# A minibinder against the ribonuclease P protein component

The target is the protein component of ribonuclease P, the enzyme that trims the 5′ leader from precursor tRNA, here from a candidate-phyla bacterium. Its binding site is largely helical and rich in basic side chains, with nonpolar patches among them.

Target sequence: MSFKKKPPTSPDVNRAIKRGVKHGNNCFAVFAVPCSDTNSLKPRLFTATISKKFIKKSVDRNLLKRRVRGIFAKNSALFEGKDVVVMARSGSSGLKTFKETEETLLSLFKLYGKTK

Starting binder, 87 residues: MKKEIEKLVKETDKLVKKLLNSDDFIFDKDPEEEGNYLYFFADFRYKDKKGISKGFLMITVDLKKKILEPYGYGRLNVENKKYKVND

Co-folded model of the target and the binder:
Amino acid sequence: MSFKKKPPTSPDVNRAIKRGVKHGNNCFAVFAVPCSDTNSLKPRLFTATISKKFIKKSVDRNLLKRRVRGIFAKNSALFEGKDVVVMARSGSSGLKTFKETEETLLSLFKLYGKTK
Amino acid sequence: MKKEIEKLVKETDKLVKKLLNSDDFIFDKDPEEEGNYLYFFADFRYKDKKGISKGFLMITVDLKKKILEPYGYGRLNVENKKYKVND
Repeated sequence: MSFKKKPPTSPDVNRAIKRGVKHGNNCFAVFAVPCSDTNSLKPRLFTATISKKFIKKSVDRNLLKRRVRGIFAKNSALFEGKDVVVMARSGSSGLKTFKETEETLLSLFKLYGKTK
Repeated sequence: MKKEIEKLVKETDKLVKKLLNSDDFIFDKDPEEEGNYLYFFADFRYKDKKGISKGFLMITVDLKKKILEPYGYGRLNVENKKYKVND
């Protein structure tokens, strides 16, 4: 059995979407909420399913997920103690490379690095 | 060029196995290439207080400097490390 088929838990994703700080652009929506485990500093990423309406081929959806995960990994310090959801939007189908995806996502991620 | 990339793939495979001290991972040896960089990805699982969790490891390779940099989340030990590959 492939562990690639383990879905994110619905409650953690729903909590981030309903209660998290949201930023979005044409390609992504990002939600970040304090982790439910208040003693954890480890950020968690939940990449929501990418709609077949936006990206028809599974290989292309998997590639986008890998890029999102890698970009999050490079910037995880911005999300200490947070549960993070990244949702692809229709514009994401136009992202051709890691660098393009990175530039697009960082425009949202850096908004979370600012101190309140 | 070909031989240098094959060496970098082998070194990346070694690094993945070192960093993911576990058999419960999938390393894709077919990287994404963009400009002067290769991007390798691995998915892994680990046990935490909530049961089985997913982790992720990316290794970026600077083709000119021949430096491997790991980035990841989950149960990993990759902080601020660069791995130079010599000829």

All structures and binding effects described here come from computation, not measurement.

Target residues R66, R67, R69, G70, A73 and K74 form the middle of the site. T97, F98 and K99 flank them on one side, and K42, R44 and L45 on the other. The binder meets this surface with its strands, presenting acidic D28, E32, E34 and D43 alongside Y39, F41, F56, M58, Y71 and Y73.

## The edge around target F98

Trial 1, Y39R with R75N — predicted call: better. The binder's new R39 rests against target F98 as the tyrosine did, while its loop position 75 gives up a faint contact with target K42. Binder D28, E32 and E34 also lose some contacts, so the interface does not explain the gain, and neither swap can be credited alone. Both carry forward as the current lead.

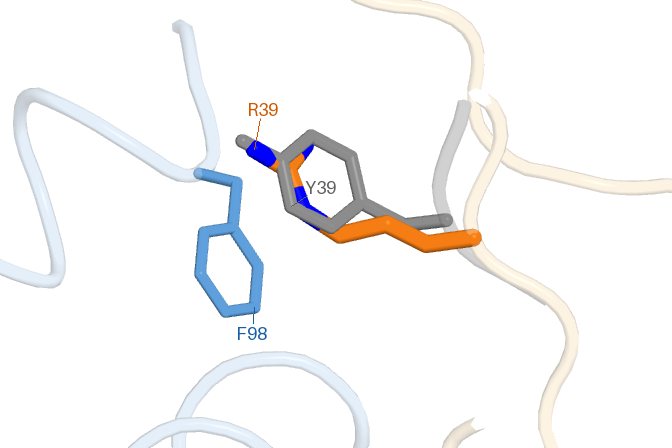
Y39R beside target F98, with the old side chain in gray, the new one in orange and the target in blue. In every panel, a dashed line is a polar contact in that particular model; the description keeps to bonds found in a majority of the models.

Trial 2 is the E34D variant. Computed verdict: a greatly impaired binder. Binder E34 hydrogen-bonds to target T97 and the backbone of K99, whereas aspartate only grazes K99. The charge is unchanged, so the likely problem is reach: aspartate is one methylene shorter.

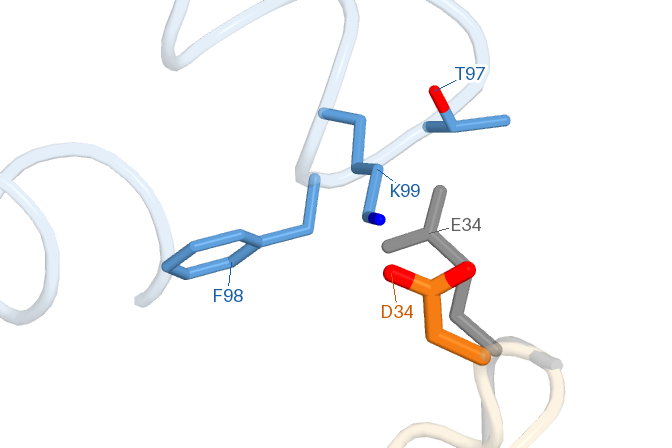
E34D with target T97, F98 and K99.

## The center, at target R66 and R69

Trial 3, F41E: a far worse binder in the prediction. Binder F41 lies against target R66, and with glutamate there the binder cannot be placed reliably. An acid might seem a natural partner for arginine, but this position appears to need a ring's broad face.

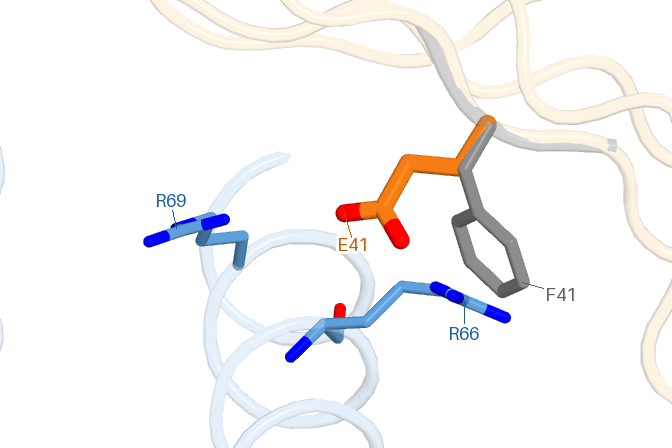
F41E laid onto the earlier design's pose, near target R66 and R69.

In trial 4, F56D, compared with the current lead, is predicted to reduce affinity sharply. Binder F56 covers target R69 and G70. Aspartate forms a salt bridge with R69 but leaves G70, while binder D43 loses its own bridge to R69 and binder Y73 its contact with that arginine. The new ion pair seems merely to replace an existing one, at the cost of nonpolar surface.

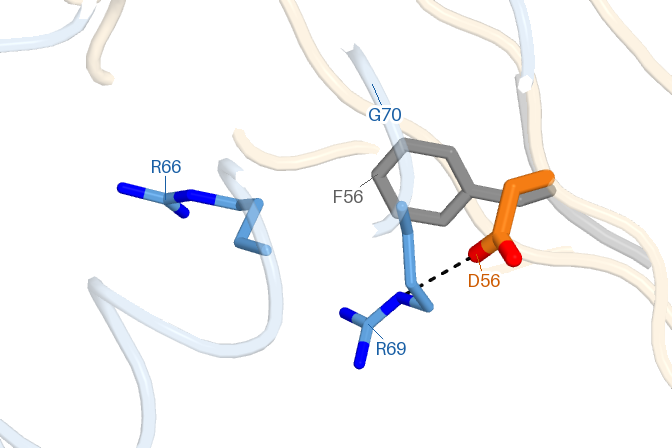
F56D with target R66, R69 and G70.

Should the binder carry F41N, as in trial 5, its affinity is expected to fall steeply. The ring against target R66 is gone, and again no dependable binding arrangement emerges. Since asparagine is neutral, the missing ring is a likelier common cause than glutamate's charge.

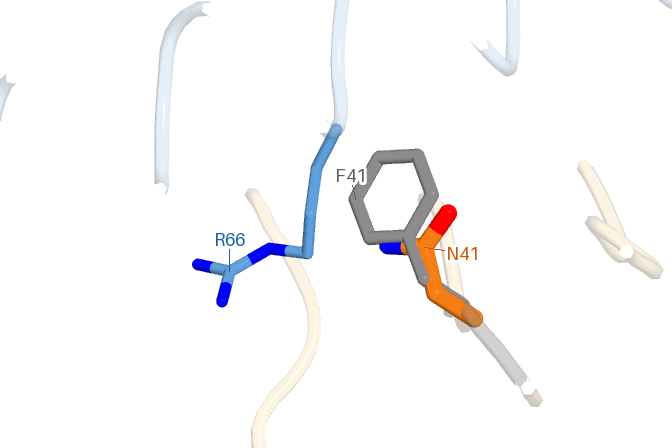
F41N beside target R66.

## Around target R66 and R67

Trial 6, E32I with R39Y — predicted call: far worse. Binder E32 forms a salt bridge with target R67; isoleucine gives that up and leans on target L63. Binder position 39 keeps touching target F98, and binder E34 picks up R67 and adds contacts with target T97 and F98. Losing the acid is a plausible cause, but R39Y also undoes part of trial 1, and the effects cannot be separated.

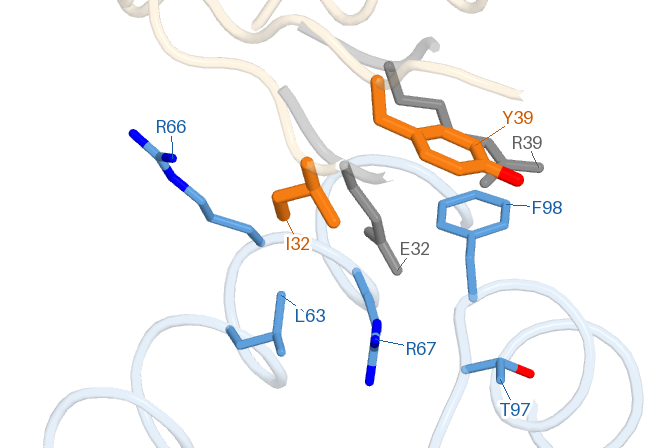
E32I and R39Y with target L63, R66, R67, T97 and F98.

Trial 7 combines E32N, F41W and S53I. Computed verdict: a severely impaired binder. In the current lead, these positions supply a salt bridge to target R67, a ring against target R66 and a hydrogen bond to target R44. The variant has no trustworthy placement, so lost charge, added bulk and lost hydrogen bonding all remain possible causes.

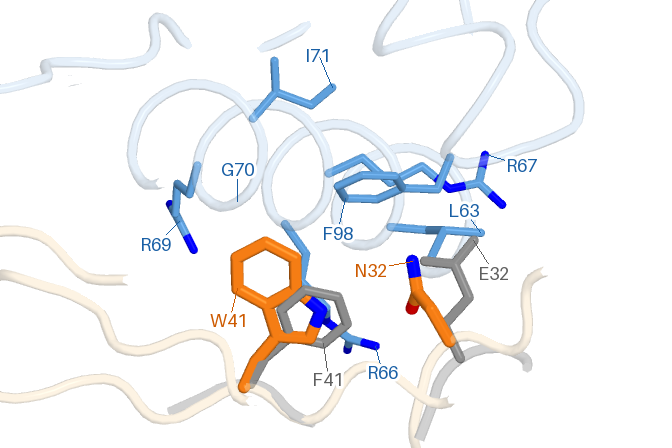
E32N and F41W laid onto the earlier design's pose, among target residues including L63, R66, R67 and F98.

Trial 8, D30L: a worse binder, as modelled. Binder D30 sits in a loop and only brushes target R66, and leucine makes no lasting contact. The contacts say little here, though a polar residue may better suit a loop near so basic a surface.

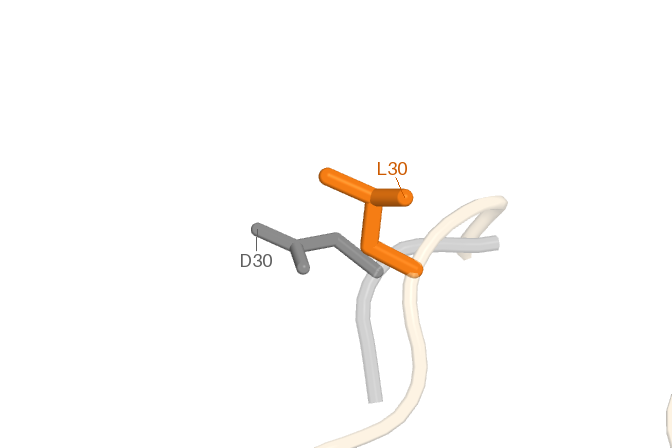
D30L, with no target residue close enough to be drawn.

## Target R44 and the helical face

In trial 9, S53Q is predicted to enhance affinity relative to the current lead. Serine and glutamine at this binder strand position both hydrogen-bond to target R44, and binder D28 regains its packing against target R66. The longer side chain may reach R44 with more favorable geometry. Q53 joins the current lead.

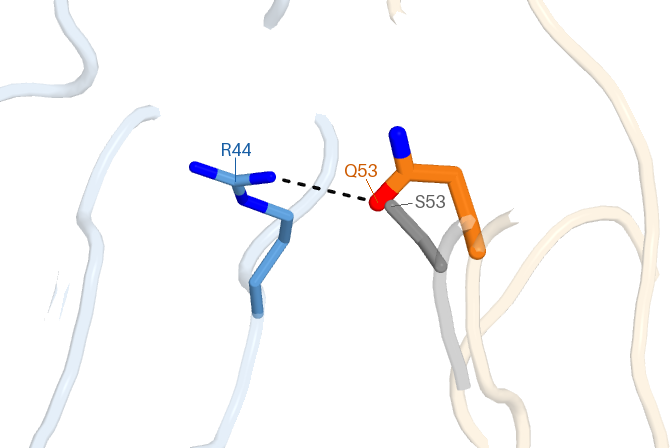
S53Q beside target R44.

Should the binder carry F41Y, as in trial 10, its affinity is expected to rise. Tyrosine lies against target R66 just as phenylalanine does, keeping the ring that glutamate and asparagine lack. Its hydroxyl may suit the polar surroundings, although no new hydrogen bond appears. Y41 carries forward.

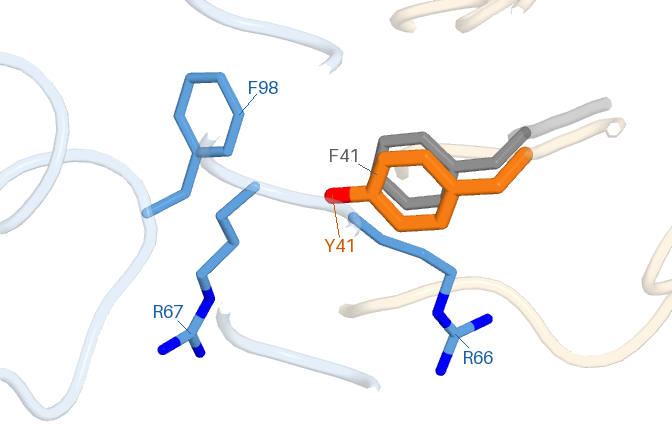
F41Y with target R66, R67 and F98.

Trial 11, Y71E — predicted call: far worse. Either side chain at this binder strand position touches target A73 and K74, so the contact partners alone do not explain the drop. Glutamate gains no salt bridge to the lysine, and it probably covers the alanine and the lysine's hydrocarbon stem less well than a ring does.

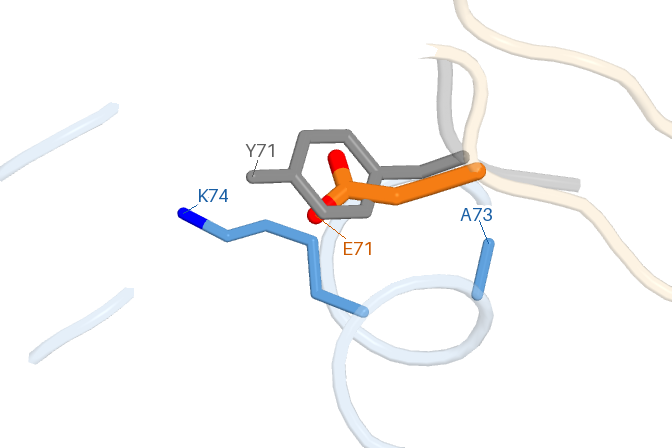
Y71E with target A73 and K74.

## Target T97 to K99 and the binder's periphery

Trial 12 is the E34W variant. Computed verdict: a greatly impaired binder. Binder E34 now nestles against target F98 and K99 while hydrogen-bonding to T97 and the K99 backbone. With tryptophan, no convincing complex forms, plausibly because the bulky indole cannot accept those hydrogen bonds.

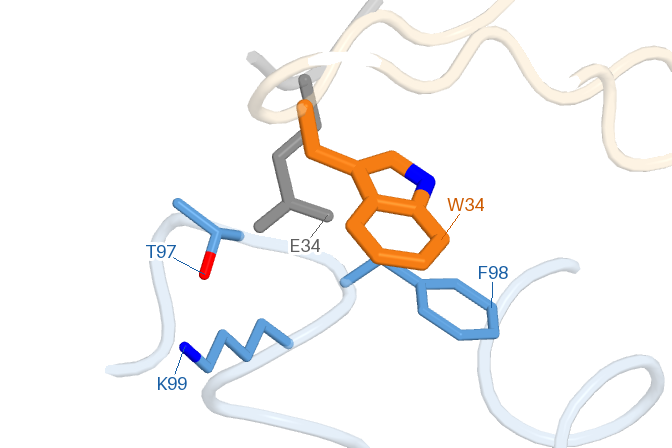
E34W laid onto the earlier design's pose, near target T97, F98 and K99.

Trial 13, T12S with I26K and D30N: a better binder in the prediction. These binder positions lie in a helix, a strand and a loop, respectively, and none holds a steady target contact before or after. Elsewhere, binder E32 gains contact with target L63, and binder E34 a hydrogen bond to the backbone of target F98. The benefit looks indirect and cannot be assigned to one swap. All three enter the current lead.

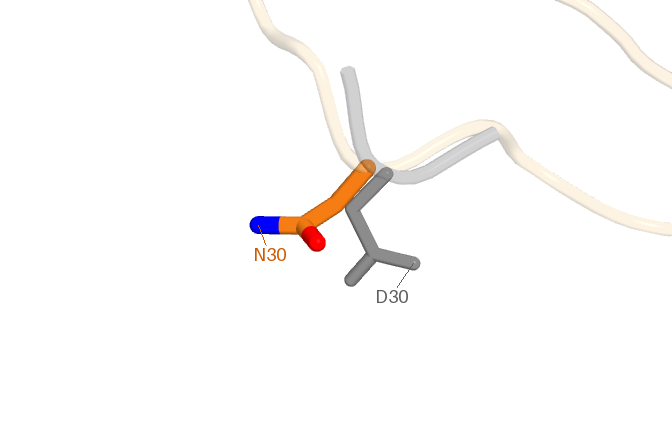
D30N, with no target residue near enough to be shown.

In trial 14, E34R, compared with the current lead, is predicted to reduce affinity sharply. Binder E34 hydrogen-bonds to target T97 and to the backbone of F98 and K99, where a helix begins. The arginine variant's position on the target is uncertain. Exposed backbone amides at a helix start generally favor an acid, so a positively charged donor is probably a poor match.

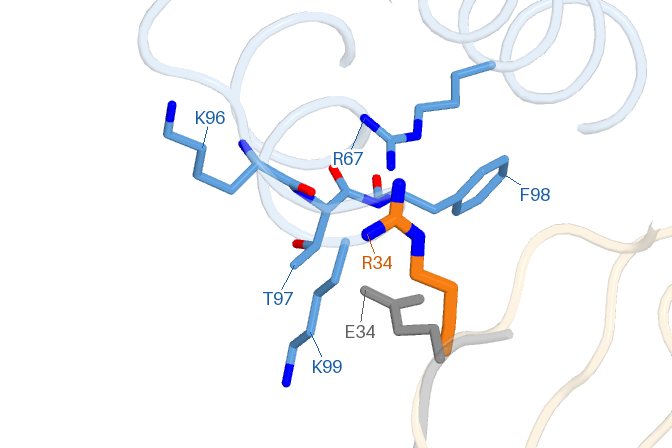
E34R laid onto the earlier design's pose, near target R67, K96, T97, F98 and K99.

Should the binder carry E34V, as in trial 15, its affinity is expected to fall steeply. Valine's short, nonpolar side chain cannot reproduce the hydrogen bonds to target T97, F98 and K99, and this variant also finds no reliable fit. Together with the aspartate, tryptophan and arginine results, this suggests that both glutamate's length and its carboxylate matter.

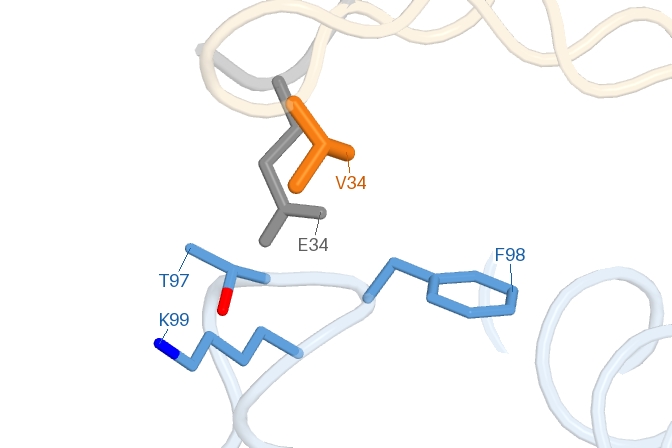
E34V laid onto the earlier design's pose, near target T97, F98 and K99.

## The target's K42 loop and G70 patch

Trial 16, G74Q — predicted call: far worse. Binder G74, in a loop, skims target K42, whereas glutamine settles against target P43. Meanwhile binder K50, F56 and Y73 lose contact with target D37, R66 and A73, respectively. Adding a side chain may reshape the loop or nudge the binder out of position.

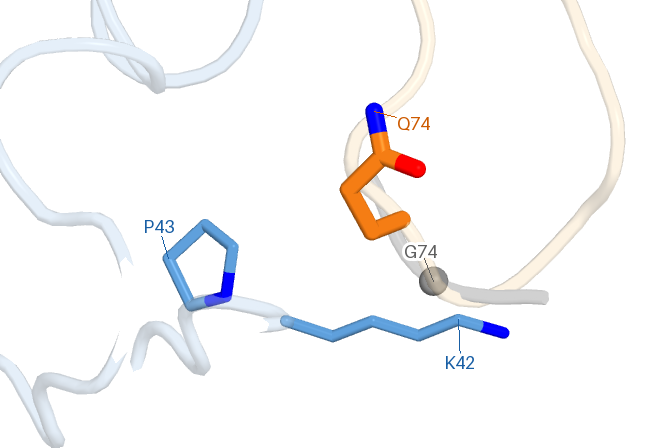
G74Q with target K42 and P43.

Trial 17 is the F56I variant. Computed verdict: a severely impaired binder. Binder F56 spans target R66, R69 and G70; isoleucine keeps the arginines but misses G70. Binder K50 trades contact with target D37 for a salt bridge to target D12, and the contacts gained in trial 13 disappear. As with aspartate, the likely deficit is a ring that can lie over the flat patch glycine leaves on the helix.

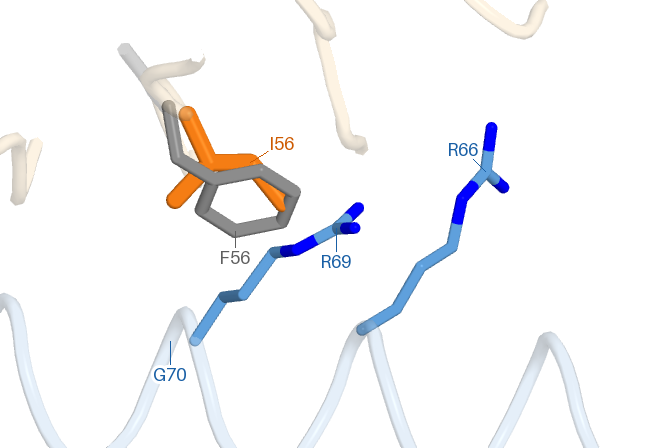
F56I with target R66, R69 and G70.

## The interface as a whole

The best design is the lead from trial 13, carrying T12S, I26K, D30N, Y39R, F41Y, S53Q and R75N. It is predicted to bind far better than the starting design, and its interface is modelled with confidence.

Final binder: MKKEIEKLVKESDKLVKKLLNSDDFKFDKNPEEEGNYLRFYADFRYKDKKGIQKGFLMITVDLKKKILEPYGYGNLNVENKKYKVND

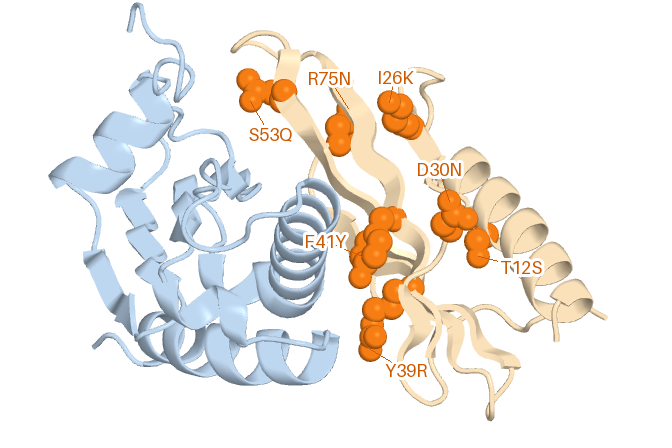
The final complex, with the target in pale blue, the binder in pale orange and side chains that differ from the start as orange spheres.

The predictions favor aromatic rings along the target's helix: binder Y41 against target R66, binder F56 over target G70, and binder Y71 on target A73 and K74. At the edges, they favor polar side chains with reach: glutamate at binder position 34 for target T97 to K99, and glutamine at binder position 53 for target R44. Binder E32, paired with target R67, also looks worth keeping, though it is never swapped alone. Binder D28 and D43 form salt bridges with target R66 and R69, and binder M58 and Y73 add packing, but alternatives there are untested.

The predictions disfavor trading the rings at binder positions 41, 56 and 71 for acids, despite the nearby positive charges, and smaller neutral residues also fare poorly at 41 and 56. They likewise argue against every tested replacement of binder E34, and against leucine at 30 or glutamine at 74 in the binder's loops. On this basic surface, they reward keeping the well-placed acids and the aromatic cover between them.